# Exploring a minibinder for small ribosomal subunit protein uS17

The target, small ribosomal subunit protein uS17: MSETKIRTLQGVVVSNKMDKSIVVLIERRVKHPMYGKYMTRSTKLKAHDETNVCNEGDLVTITEVAPISKSKNWKLVDVITKA

The starting minibinder: SYEHRIYPLKDDDGRIFYAVMTLRIDKDEDAPPQGLNFYDENGNPLSESESRKKRKVWVRAMRNQ

Here is the predicted structure of the unmutated complex.
């Protein structure tokens, strides 16, 4: 039995066009072990926003959950900074 | 420590502006506010109304990448 790891990520909402769904851009800086300089890595994650509170540009926290749908396994935790 | 990303972009009139995303502030009072902030071509903060316009441009660009 593997332990359940709950991940919480921060990112900026880039789409709220679908009902109760947001797309969040997650970016992080990673120091490349061979080049010695920081590189930006980004990904987009779909998350559940039950009350449709998020707007594009909001800084939010999302957490990993059991899949709500085939393509959605994150949910909104908090809006850190409203745009 | 904090994470910081600068996005040089052009608005719909072709003018250059900068979007700056700041995350995880180390309680540095001089650090920009956490979140997405907007600056003109000279690095001066944009007004609230101009920032709303530039945010739409930034969101469109990030959605399409």

All structures and outcomes here come from computation, and none reflects a measured affinity.

## 1. R63P

Arg63, in the binder's helix, forms a salt bridge with target Glu56 and hydrogen bonds with target Val14 and Lys44, but lies near the like charge of target Lys17. What happens when R63P puts proline there?

Prediction: Computed binding goes down relative to the starting design, and the candidate cannot be placed reliably on the target. Proline removes the positive charge and tends to distort helices, either of which could be responsible.

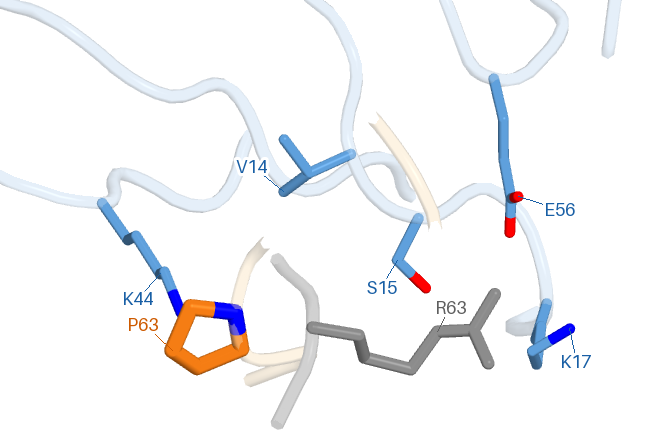
R63P near target Val14, Lys17, Lys44 and Glu56, with the old side chain gray, the new one orange and target residues blue. Only one of the repeated predictions is pictured each time, with dashes for its possible hydrogen bonds; a bond that most other predictions lack is treated as absent in the text.

## 2. M62W

Next door in the helix, Met62 rests against target Leu25 and makes a backbone hydrogen bond to target Lys44. How does the larger side chain of M62W fare?

Prediction: The swap is predicted to diminish binding. No trustworthy bound structure emerges, but a rigid indole ring may fit poorly where flexible methionine can adapt.

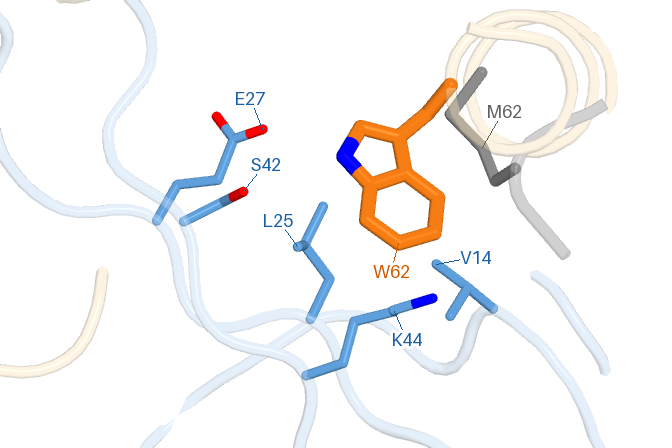
M62W beside target Leu25, Glu27 and Lys44.

## 3. W58L

Trp58, also in the binder's helix, covers a hydrophobic patch made of target Val12, Val14 and Leu25. What follows from W58L, which keeps the position nonpolar?

Prediction: Computed binding drops, leaving the binder's placement uncertain. Leucine is probably too small to span the surface that tryptophan covers.

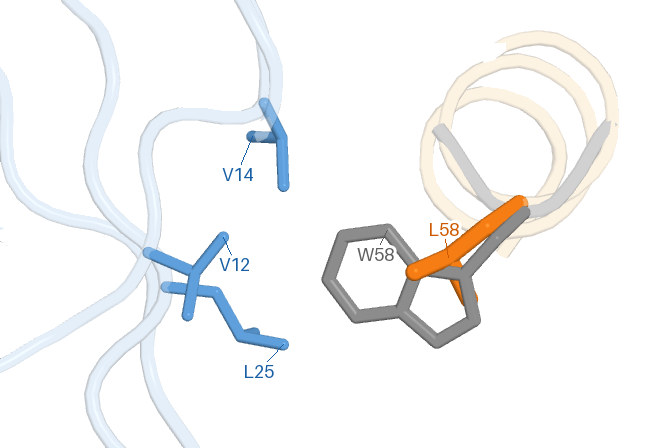
W58L, overlaid on the earlier design's pose, with target Val12, Val14 and Leu25.

## 4. R24N/R63H

Arg24, on the binder's second strand, only grazes target Gln10, while binder Arg63 pairs with target Glu56. What does replacing both through R24N/R63H do?

Prediction: Together they are predicted to diminish binding, with no dependable view of the new contacts. Shorter, mostly neutral histidine is unlikely to keep the salt bridge, though the effects of the swaps cannot be separated.

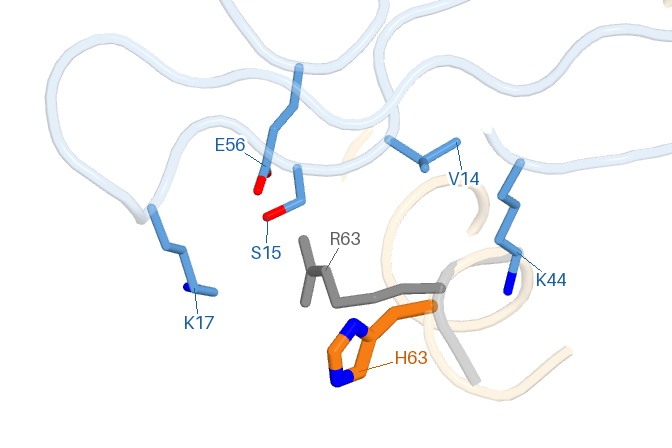
R63H, superimposed on the earlier pose, among target Val14, Lys17, Lys44 and Glu56.

## 5. V59H/R63Y

Binder Val59 touches target Val14 and Glu56, both of which binder Arg63 also reaches from the next helical turn. How does this site respond to the rings of V59H/R63Y?

Prediction: Computed binding goes down, so the starting design remains the running best. The bound arrangement is unresolved. Added polarity at 59 or lost charge at 63 could each contribute.

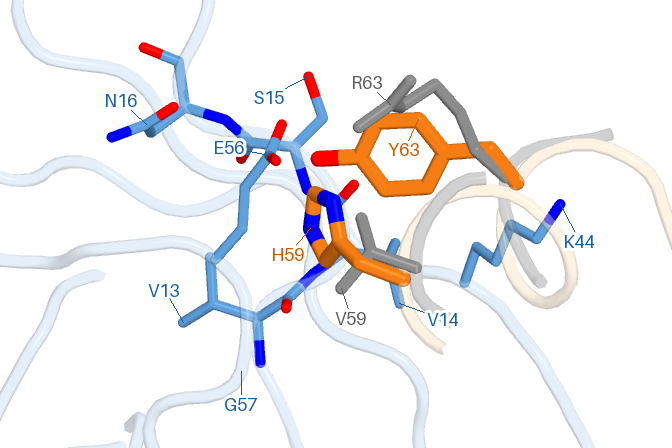
V59H/R63Y, laid onto the earlier pose, near target Val14, Lys44, Glu56 and Gly57.

## 6. R5K

On the binder's first strand, Arg5 forms a salt bridge with target Glu27 and leans on target Thr40. What comes of R5K, which trades one positive side chain for another?

Prediction: This swap is predicted to boost binding and joins the running best. Lys5 keeps both contacts and also lies against Glu27. Elsewhere, binder Leu23 reaches that glutamate, and binder Gln34 leaves target Leu59 for a hydrogen bond to the backbone of target Gln10. The slimmer lysine may allow a closer fit while preserving the charge pair.

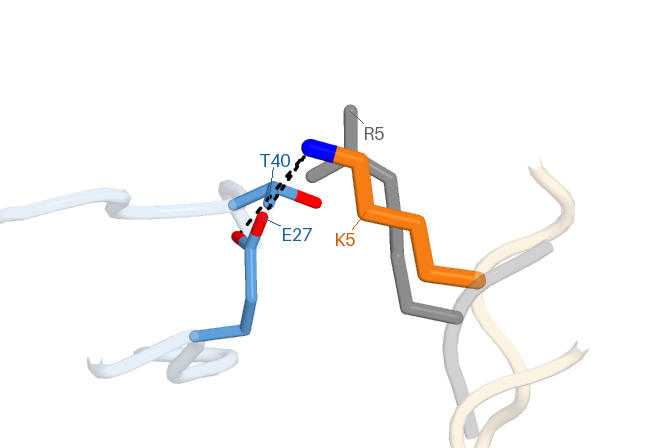
R5K with target Glu27 and Thr40.

## 7. V59Q

In the binder's helix, Val59 still sits against target Val14 and Glu56. What is the effect of V59Q, with its longer, polar side chain?

Prediction: Computed binding falls sharply, and no convincing complex is modelled. A plausible reading is that target Val14 favors a compact nonpolar neighbor, which would also fit the earlier candidate with histidine here.

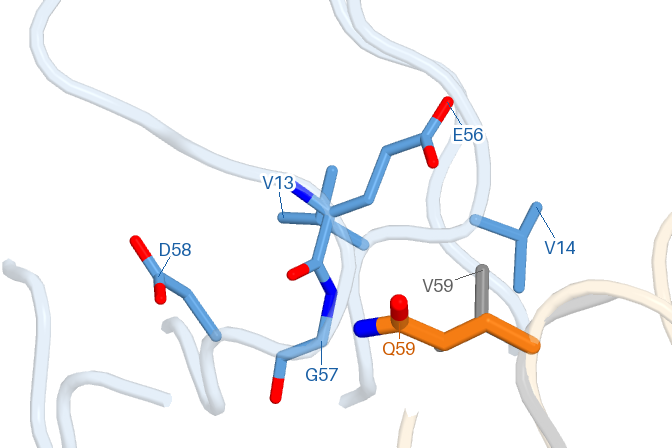
V59Q, overlaid on the earlier pose, beside target Val14, Glu56 and Gly57.

## 8. Y7F

Tyr7, on the binder's first strand, hydrogen bonds to target Glu27. What happens when Y7F keeps the ring and removes its hydroxyl?

Prediction: The swap is predicted to diminish binding greatly. Losing the hydrogen bond is the likely cause in this version of the binder, although the candidate's placement is too uncertain to confirm it.

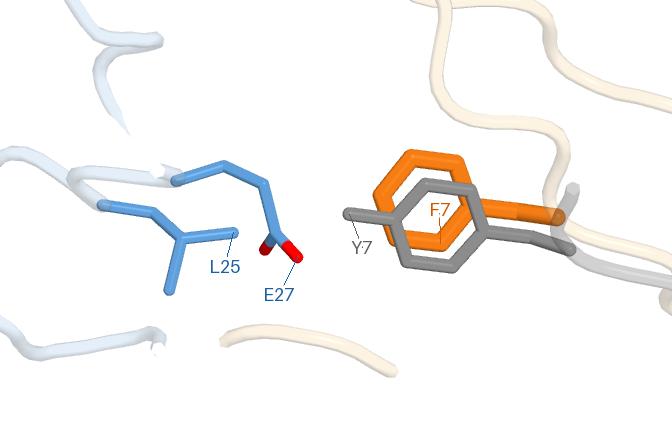
Y7F next to target Leu25 and Glu27.

## 9. W58A/Q65T

In the running best, Trp58 contacts target Val12 and Leu25, and the terminal Gln65 makes a backbone hydrogen bond to target Lys44. Where does W58A/Q65T lead?

Prediction: Computed binding goes down steeply, without a reliable structure to inspect. Neither swap is isolated, but the result for W58L suggests that uncovering the hydrophobic patch contributes.

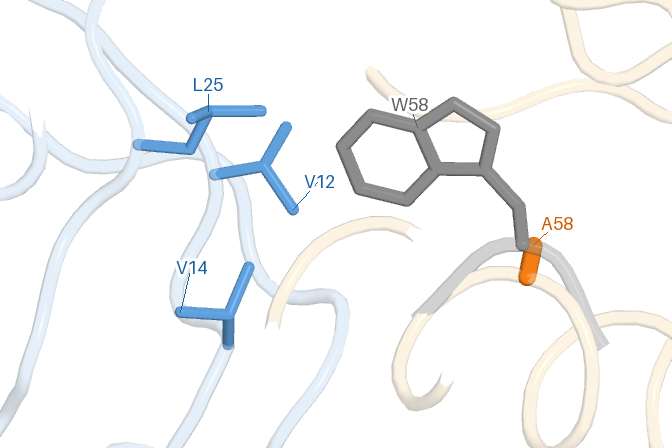
W58A facing target Val12, Val14 and Leu25.

## 10. R55K/Q65F

Arg55 in the binder's helix touches target Gly57 and Ala83, while binder Gln65 hydrogen bonds to target Lys44. How does R55K/Q65F compare with the running best?

Prediction: Computed binding is far lower. The new contacts cannot be established, so they offer no explanation, and either swap could be responsible.

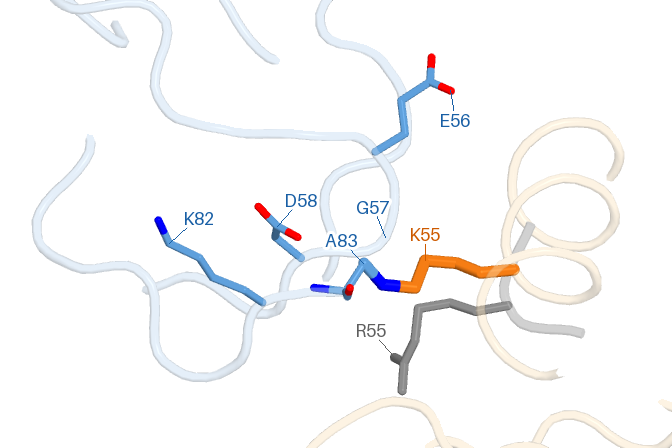
R55K near target Glu56, Gly57 and Ala83.

## 11. E29G/V59I

Glu29, in a binder loop, has no consistent partner on the target, and binder Val59 meets target Val14 and Glu56. What results when E29G/V59I removes one side chain and lengthens the other?

Prediction: Computed binding goes up greatly, and both swaps join R5K in the running best. Gly29 forms a backbone-to-backbone hydrogen bond with target Arg29, while Ile59 keeps valine's contacts and adds target Gly57. Binder Ile25 now touches target Arg29, and target Arg28 gains a salt bridge with binder Asp30 and contact with binder Ala31. Binder Gln34 and Arg55 let go of target Gln10 and Gly57, respectively.

Glycine may let the loop settle along the target strand, and isoleucine may fill its site better, but their shares of the gain are unknown.

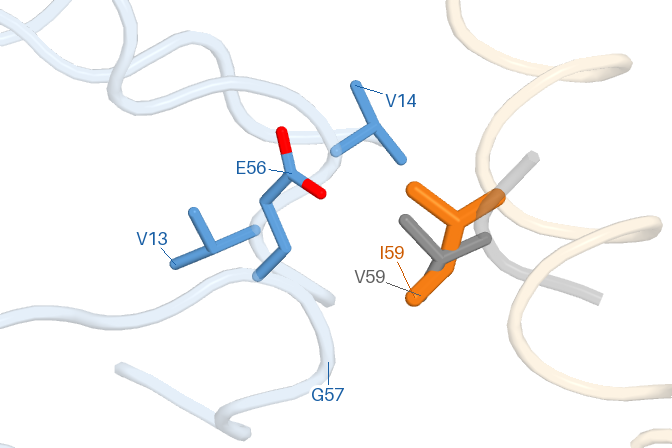
V59I with target Val14, Glu56 and Gly57.

## 12. P33I

Further along that binder loop, Pro33 lies against target Gln10, Gly11 and Leu59. What does exchanging its ring for a branched chain in P33I do?

Prediction: It is predicted to boost binding and is carried forward. Ile33 retains those partners, extends to target Val12 and Glu27, and forms a backbone-to-backbone hydrogen bond with Gln10. Isoleucine supplies the backbone NH that proline lacks, which may help the loop pair with the target strand.

Binder Met21 also gains contact with Glu27. The improvement comes despite losses that include binder Tyr7's hydrogen bond to Glu27 and binder Asp30's salt bridge with target Arg28.

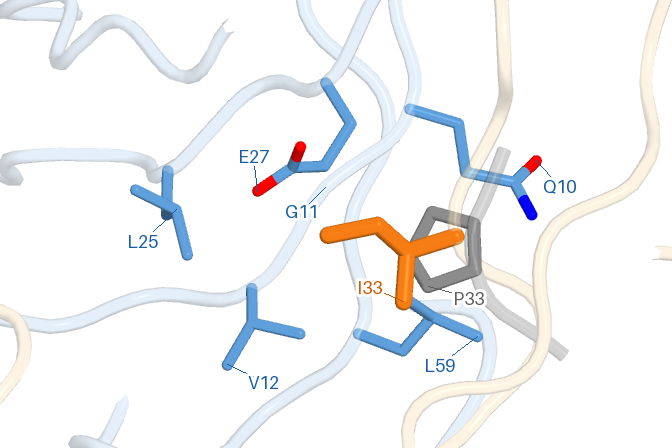
P33I among target Gln10, Gly11, Val12, Glu27 and Leu59.

## 13. L23F

Leu23, on the binder's second strand, rests against target Glu27. How does an aromatic ring fare here in L23F?

Prediction: Computed binding goes down. Phe23 reaches target Arg29 as well as Glu27, but binder Ile25 shifts from Arg29 to target Tyr38. The hydrogen bonds from binder Gly29 to Arg29 and from binder Lys5 to target Ser42 disappear. The ring may crowd the loop away from the target.

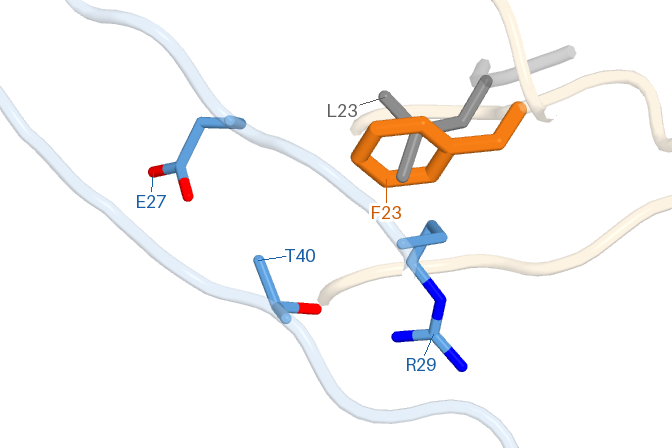
L23F beside target Glu27, Arg29 and Thr40.

## 14. I33H

Binder Ile33 hydrogen bonds through its backbone to target Gln10 and touches target Gly11, Val12, Glu27 and Leu59. What follows from I33H?

Prediction: The swap is predicted to diminish binding severely. Of those partners, His33 keeps only Val12 and Leu59. Its flat, polar ring probably seats poorly and pulls the backbone out of alignment. Restored contacts at binder Tyr7 and Asp30 do not make up the difference.

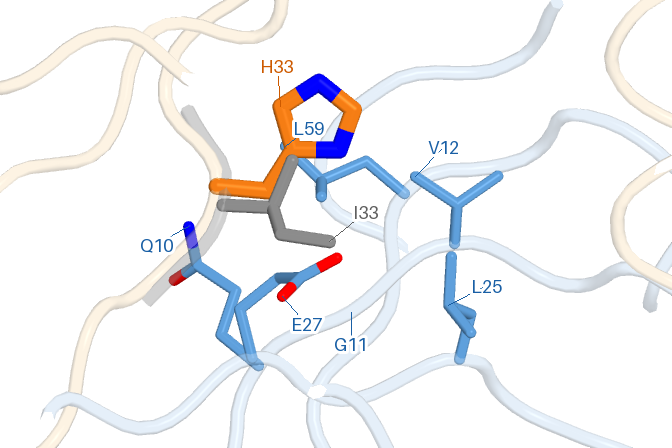
I33H with target Gln10, Val12, Glu27 and Leu59.

## 15. P32S/I33T

Binder Pro32 touches target Gln10, while neighboring Ile33 bonds to that residue and covers target Val12 and Leu59. What happens when P32S/I33T gives both loop positions small hydroxyl-bearing side chains?

Prediction: Computed binding is essentially unchanged, and the running best stays. Ser32 only brushes Gln10, while Thr33 keeps a backbone hydrogen bond to it and contact with Leu59. Binder Gly29 and Ala31 lose their backbone bonds to the target, perhaps offset by binder Lys5 and Tyr7 gaining contacts with target Glu27, and binder Trp58 with target Val14. Threonine branches like isoleucine, which may explain why it is tolerated in this pair.

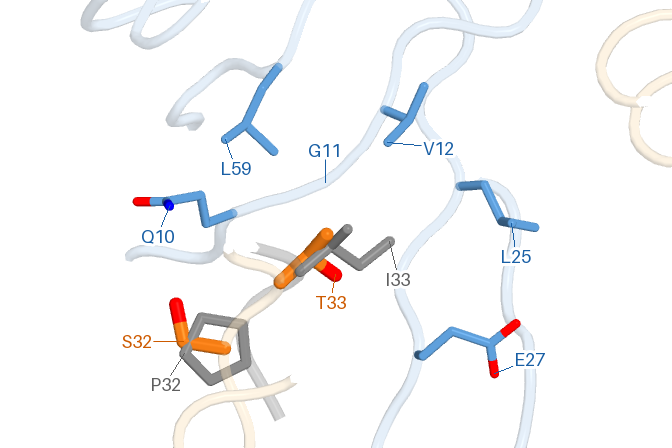
P32S/I33T near target Gln10, Val12 and Leu59.

## 16. A31G

In the same binder loop, Ala31 pairs its backbone with that of target Glu27 and nestles against both Glu27 and target Arg28. What does removing its methyl group through A31G do?

Prediction: Computed binding plunges. Gly31 hardly reaches Glu27, and the backbone pairings of binder Gly29 with target Arg29 and binder Ile33 with target Gln10 are lost, although binder Tyr7 regains its hydrogen bond. Alanine probably both fills space and restrains a loop that another glycine makes too flexible.

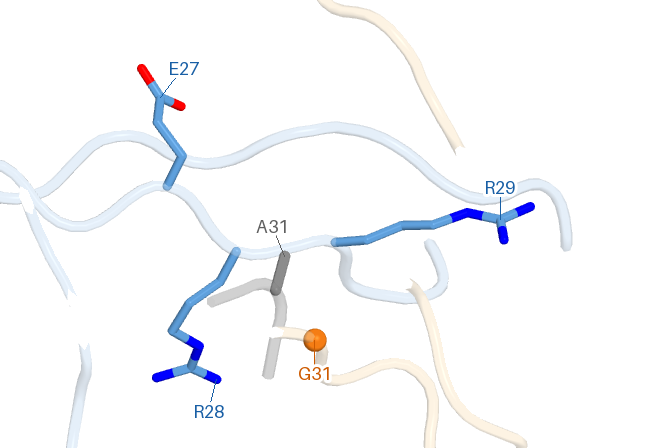
A31G alongside target Glu27, Arg28 and Arg29.

## What the predictions favor

The overall best candidate carries R5K/E29G/P33I/V59I and is predicted to bind far better than the starting design.

Its sequence: SYEHKIYPLKDDDGRIFYAVMTLRIDKDGDAPIQGLNFYDENGNPLSESESRKKRKVWIRAMRNQ

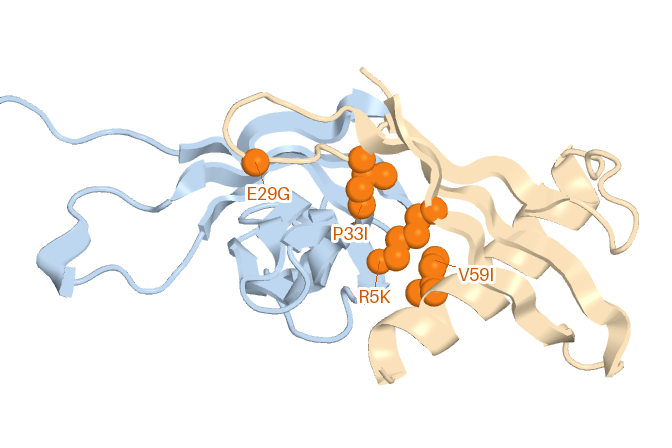
The whole final complex, with the target pale blue, the binder pale orange and the side chains changed from the start as orange spheres.

The predictions favor a binder whose loop at 29 to 33 pairs backbone to backbone with target Arg29, Glu27 and Gln10. The best candidate does this with glycine at 29, alanine at 31 and branched, nonpolar isoleucine at 33. Threonine at 33 is tolerated alongside serine at 32.

In the binder's helix, they favor hydrophobic cover for target Val12, Val14 and Leu25: broad tryptophan at 58, valine or isoleucine at 59, and flexible methionine at 62. Positive side chains complement the target's acids, with binder Lys5 facing Glu27 and binder Arg63 facing Glu56.

They disfavor shrinking binder position 58, making 59 polar, putting bulky rings at 23 or 62, and placing glycine at 31, histidine at 33 or proline at 63. Tyrosine remains the safer choice at 7, although its hydrogen bond appears dispensable once the loop is engaged.